The target was ribosomal RNA large subunit methyltransferase E from Pseudomonadota.

Target sequence: MGQKPKRTKSGSAWMHEHVTDPYVKKAQLDGYRSRAAYKLLDIDKRDQLLRPGMTIVDLGAAPGSWCQVAVQKLKKQGRVLAIDLLPVAALPGVDSFEGDFTEPEALHWLEEKLKSGQVDLVLSDMAPNMSGVMLSDQARHYELCELALEFAVDWLKPNGAFLVKVFQGVGFEGFRAQMRLAFGQVVIRKPDSSRDRSNEVYLLGRNPHKREPVAVDASVTSSQD

Starting minibinder and initial template: MIPFDEIKSVDEFFDFFEYFFDNFPDDVEYDVYQYLYENGFDELLQVFLEEGTNEALRRLKEQ

The two are predicted to dock like this:
């Protein structure tokens, strides 16, 4: 519907659906910053991604619900490095950077935090860029997904994993093909907590194809392995 | 429809979210958080983090 009429429920139909959502209510009761926490919990229950001792990078981390899940599962053994344009309110076990992960400043910050270490798990639950034009919003989202994939390949341990939010439709199969070239195993996950009408799914890539550890340097953001 | 980065009022925010919720229903909470942060609703940001998205939205609509 291109032109939006005034909805009968005072233009609040989306708000009514949101406020009655059982996962929104559950997040409030459980102390999570958003219902997105249950998406990661659902996937972790199946795929066992989160274990004590891990170093985890959370791309698009704000407001921090995936960070909350991660630190709970790490049980104070390991750490989370979180990056978002928006602030992530303080959490024990989380170091955060307010900035654009595609820019050198964020990569420099990561290098300082990681030193010579590598990453066990890269999480990317970034929201689409909201221009209001569906095709443009999806295309921009896949640009971010590709940058997140390059980051993951550069930083993950040989047995590491990358979990990334994508949307079925235009661009999906092309990005899935890139994932399959980059990882030894790629699977699709749809959390029970995702809304049924949503085209959102997650791609999980395991065991990145790489020959040697990546040198820690902000200028090494260019492409190919 | 006003692009998200050009929203200037609470009424425009709620109108934009009708489009957003129809197309990206699983990302509403991030966009609420972004709107509150970028427009200086510091008290509602705290409500968002402590009491949840629904209470923050309820108070925002009463603005």

All structures and binding outcomes here were predicted by computation, not measured.

The first mutant, F14I+E29F, was predicted to bind far worse. In the template, binder Phe14 lay against target Trp14 and Met15, while binder Glu29 hydrogen-bonded to the backbone of target Arg35. The mutant could not be placed reliably on the target, and neither change could be blamed alone.

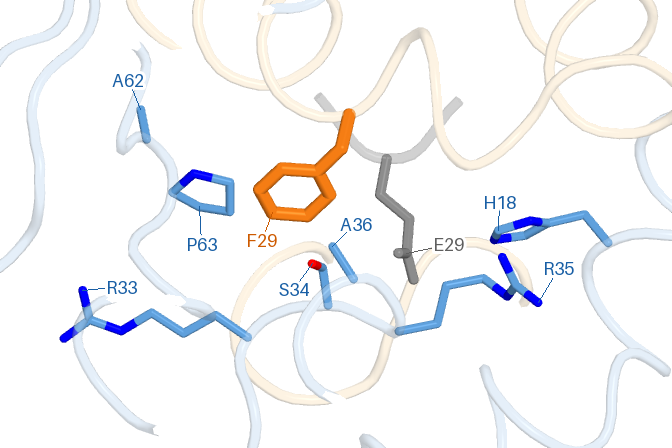
E29F overlaid on the template's pose near target His18, Ser34 and Arg35, with the old side chain gray, the new one orange and target residues blue. In every panel, a dashed line is a polar contact in that particular model; the discussion ignores those that don't recur across predictions.

E29R was computed to be strongly unfavorable, leaving no trustworthy binding mode. Binder Glu29 had sat against target His18, Ser34 and Arg35, so arginine probably forfeited the backbone hydrogen bond while bringing two positive charges together.

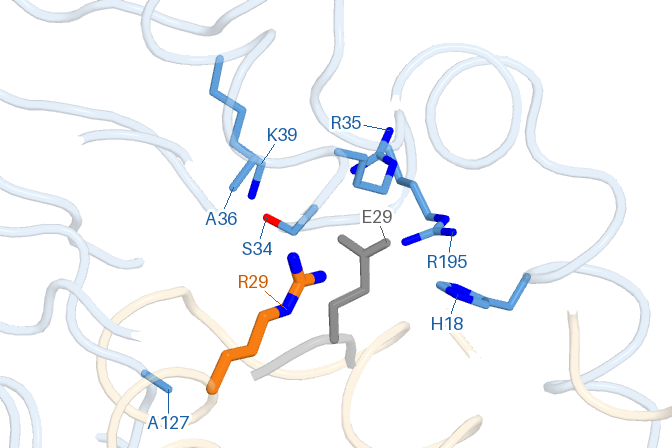
E29R overlaid on the template's pose near target His18, Arg35 and Lys39.

L57G was far inferior by the score, and its placement was uncertain. Leu57, in the binder's fourth helix, had touched target Trp14. Glycine offers no side chain for packing and may also have loosened the helix.

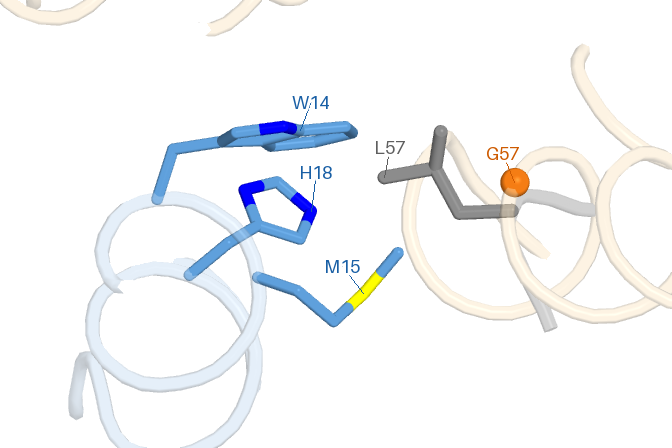
L57G beside target Trp14, Met15 and His18.

E29S was predicted to bind much worse, again without a dependable pose. Even a small, neutral polar residue could not replace binder Glu29, suggesting that glutamate's reach and charge mattered beside target Arg35.

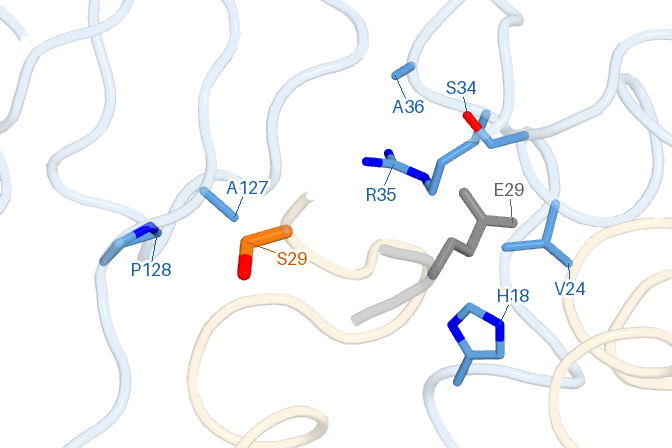
E29S overlaid on the template's pose near target Ser34 and Arg35.

F24Y was computed to be favorable and became the template. This binder loop residue kept its ring against target Pro128, Met134 and Phe167 but left Met130 and Asp137. Elsewhere, binder Asn54 gained a hydrogen bond to target His18 while other hydrogen bonds disappeared, so the contacts did not clearly explain the gain.

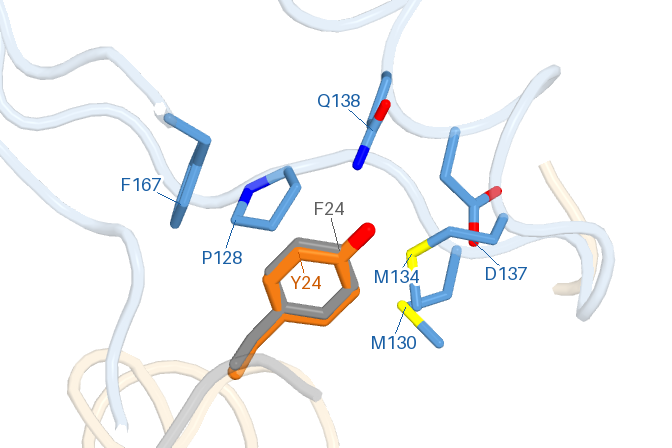
F24Y among target Pro128, Met130, Met134 and Phe167.

Y33E+Y37N was far inferior by the score and yielded no reliable complex. Both tyrosines, on the binder's second helix, had rested on target Leu86, with Tyr33 hydrogen-bonding to the backbone of target Pro87 and Tyr37 to target Glu98. Shorter polar side chains probably could not cover that largely nonpolar patch.

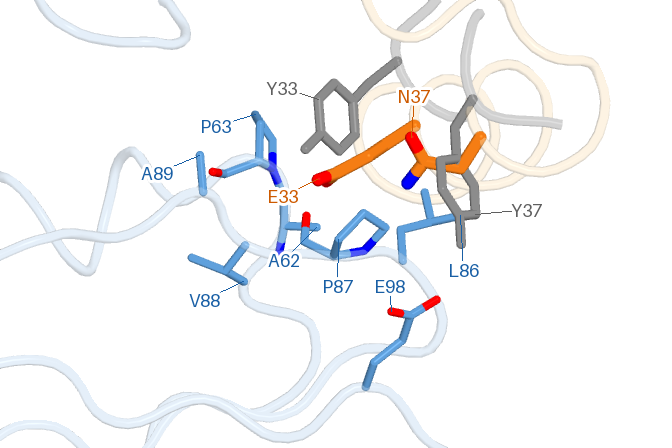
Y33E+Y37N overlaid on the template's pose near target Pro63, Leu86, Pro87 and Glu98.

N54Y was predicted to bind about as well as the template and was not kept. Binder Asn54 had hydrogen-bonded to target His18 and touched Val19. Tyrosine leaned on His18 instead, apparently an even trade.

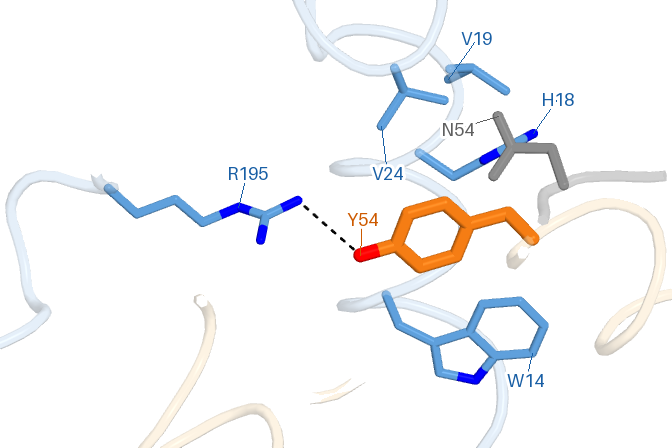
N54Y beside target His18 and Val19.

D31M+T53V was superior by the score, and both changes were carried forward. Binder position 31 made no lasting target contact before or after. Binder Thr53 had grazed target His18 and Arg33, and valine grazed His18 and Val24. Binder Pro3 newly met target Met130, but the contacts left the gain largely unexplained.

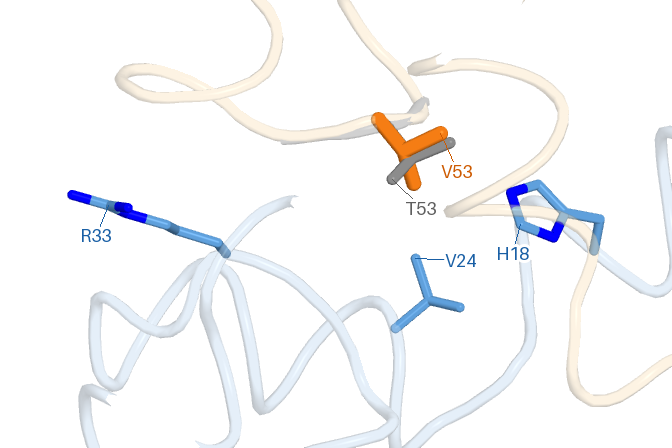
T53V near target His18, Val24 and Arg33.

The reversal Y24F was computed to be neutral, so tyrosine stayed. Either ring lay against target Pro128, Met130 and Phe167, with phenylalanine also reaching Asp137 and Gln138. In this template, the hydroxyl seemed dispensable.

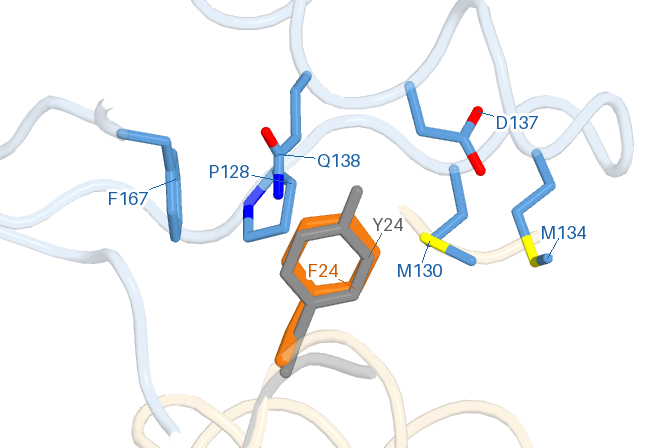
Y24F among target Pro128, Met130, Asp137 and Phe167.

P25A+Y33F was predicted to bind worse. Binder Ala25 retained a backbone hydrogen bond to target Arg195 but lacked proline's contact with Ser198. Binder Phe33 still covered target Pro63 and Leu86 but had no hydroxyl for the Pro87 backbone. That lost bond, a more flexible loop, or both could have been responsible.

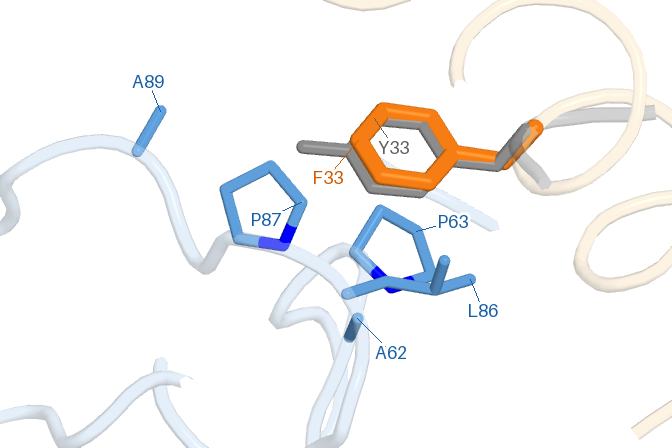
Y33F beside target Pro63, Leu86 and Pro87.

By the score, F17L+F48L was level with the template, which was retained. Leucine at binder position 17 preserved the contact with target Trp14, whereas at position 48 it lost touch with target Pro63. Neither aromatic ring appeared essential.

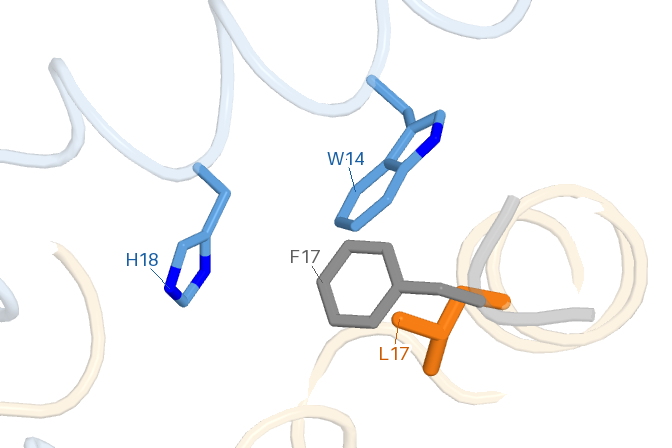
F17L beside target Trp14 and His18.

D26F+F48I was computed to be highly unfavorable. In the binder's loop, Asp26 had formed a salt bridge with target Arg35 and hydrogen bonds to Ser198 and the Arg195 backbone. The pose shifted, putting phenylalanine against target Pro128, Met130 and Phe167, while binder Ile48 left target Pro63 and only brushed Arg33. Losing the polar anchor was a plausible cause, though it was not tested alone.

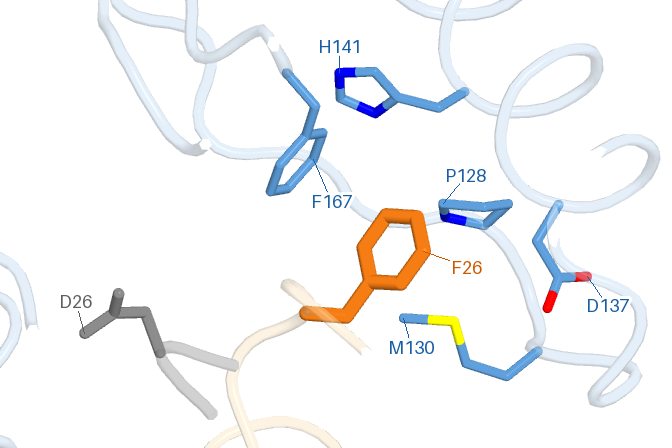
D26F near target Pro128, Met130 and Phe167, with the old binder overlaid on the new pose.

D27E left predicted binding essentially unchanged and was not adopted. Either acid touched target Ala127 and Pro128 and paired with Lys165, despite the nearby negative charge of Glu200. The site seemed to tolerate extra length with the charge preserved.

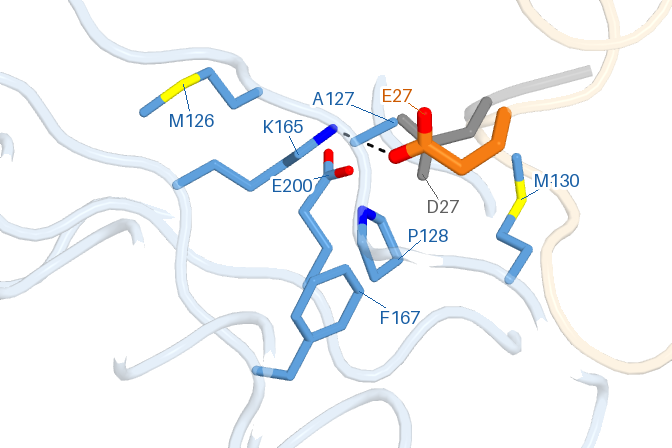
D27E among target Ala127, Pro128, Lys165 and Glu200.

N23F+D26T was inferior by the score. Binder position 23 stayed against target Met134, but Thr26 made only a backbone hydrogen bond to target Arg195. Binder Asp27 picked up salt bridges to target Arg35 and Lys39, yet the outcome again suggested that this basic pocket preferred aspartate at binder position 26.

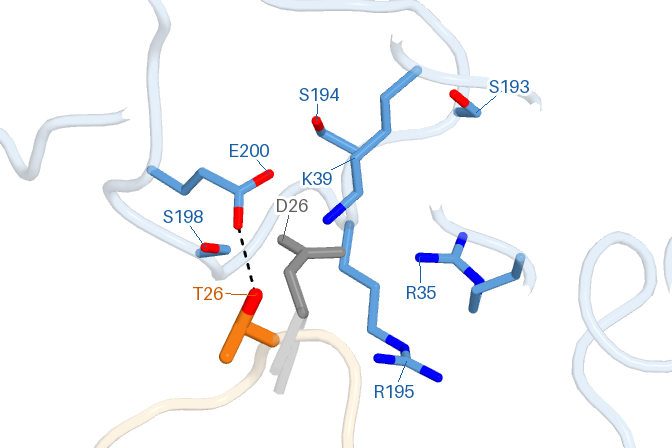
D26T near target Arg35, Lys39, Arg195 and Ser198.

Y30R+Q34R was computed to be roughly neutral, and the template stood. Binder Arg30 replaced tyrosine's hydrogen bond to target Asp84 with a salt bridge and bonded to the Ala62 backbone, perhaps offsetting lost ring packing. Binder Arg34 lay on target Leu86, as glutamine had.

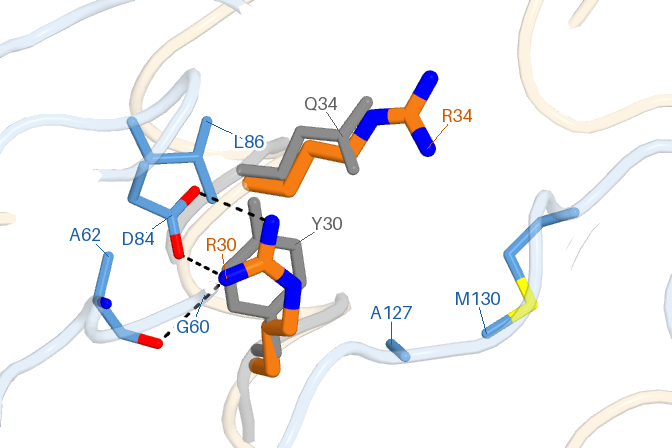
Y30R+Q34R near target Ala62, Asp84 and Leu86.

E18G+E51N was comparable by the score and was set aside. Glycine removed binder Glu18's hydrogen bond and most of its contact with target Trp14, apparently at little cost. Binder position 51 still bonded to target Gln28 through its own backbone, which requires no particular side chain.

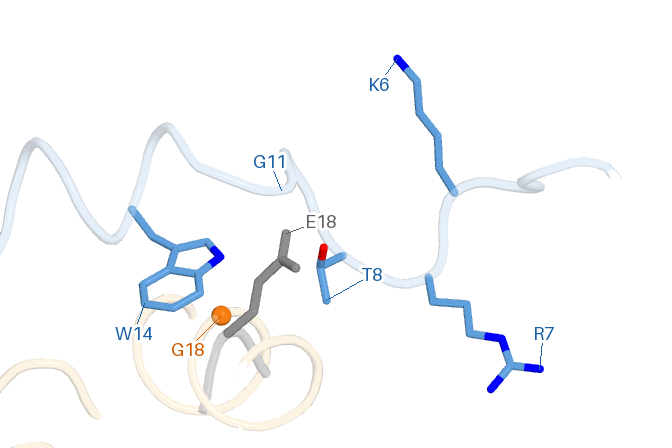
E18G near target Thr8 and Trp14.

E6Q+Q34M was predicted to bind much like the template and was not retained. Binder position 6 had no persistent target contact in either form, and methionine at 34 simply took over glutamine's contact with target Leu86.

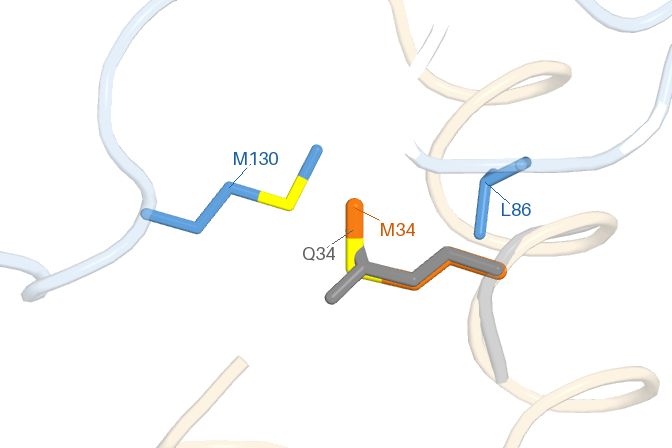
Q34M near target Leu86 and Met130.

F17L+Q34R was predicted to bind better and became the template. Binder Leu17 still met target Trp14, and binder Arg34 still met target Leu86. Elsewhere, binder Phe4 gained a backbone-to-backbone hydrogen bond with target Met130, and binder Glu29 a hydrogen bond to target Ser34. Each change had appeared earlier in a neutral pair, so neither earned sole credit; small adjustments across the interface may have contributed.

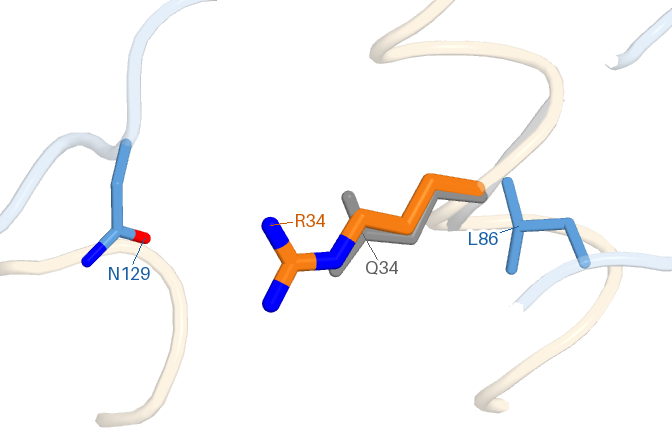
Q34R near target Leu86 and Asn129.

The best design overall carried F17L+F24Y+D31M+Q34R+T53V and was predicted to bind far better than the start.

Final sequence: MIPFDEIKSVDEFFDFLEYFFDNYPDDVEYMVYRYLYENGFDELLQVFLEEGVNEALRRLKEQ

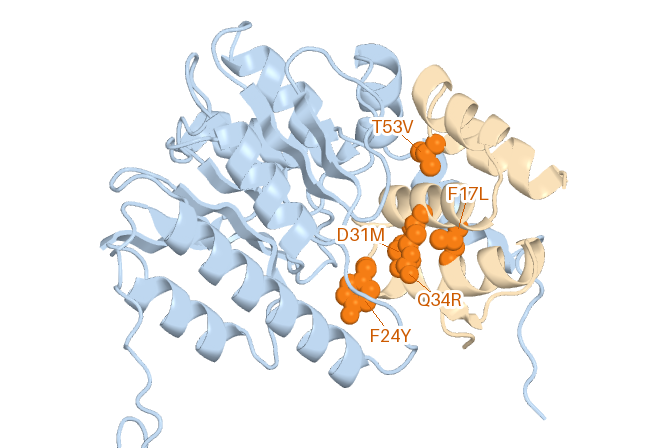
The final complex, with the target pale blue, the binder pale orange and side chains differing from the start as orange spheres.

The predictions favored a binder with an acidic center: Asp26 facing target Arg35 and Lys39, either acid at 27 facing target Lys165, and Glu29 reaching target Ser34 and the Arg35 backbone. Around it, they favored nonpolar packing, with binder Phe14, Leu17 and Phe21 on target Trp14 and an aromatic ring at binder position 24 against target Pro128 and Phe167. Binder Tyr33 and Tyr37 combined hydrogen bonds with coverage of target Leu86, while binder position 30 accepted tyrosine or arginine opposite target Asp84.

The predictions argued against replacing binder Glu29 or putting glycine at 57. From paired changes only, they also disfavored giving up Asp26, shortening Tyr33 and Tyr37 to polar residues, or losing Pro25 together with the Tyr33 hydroxyl. Binder positions 17, 34 and 54 left more room for variation.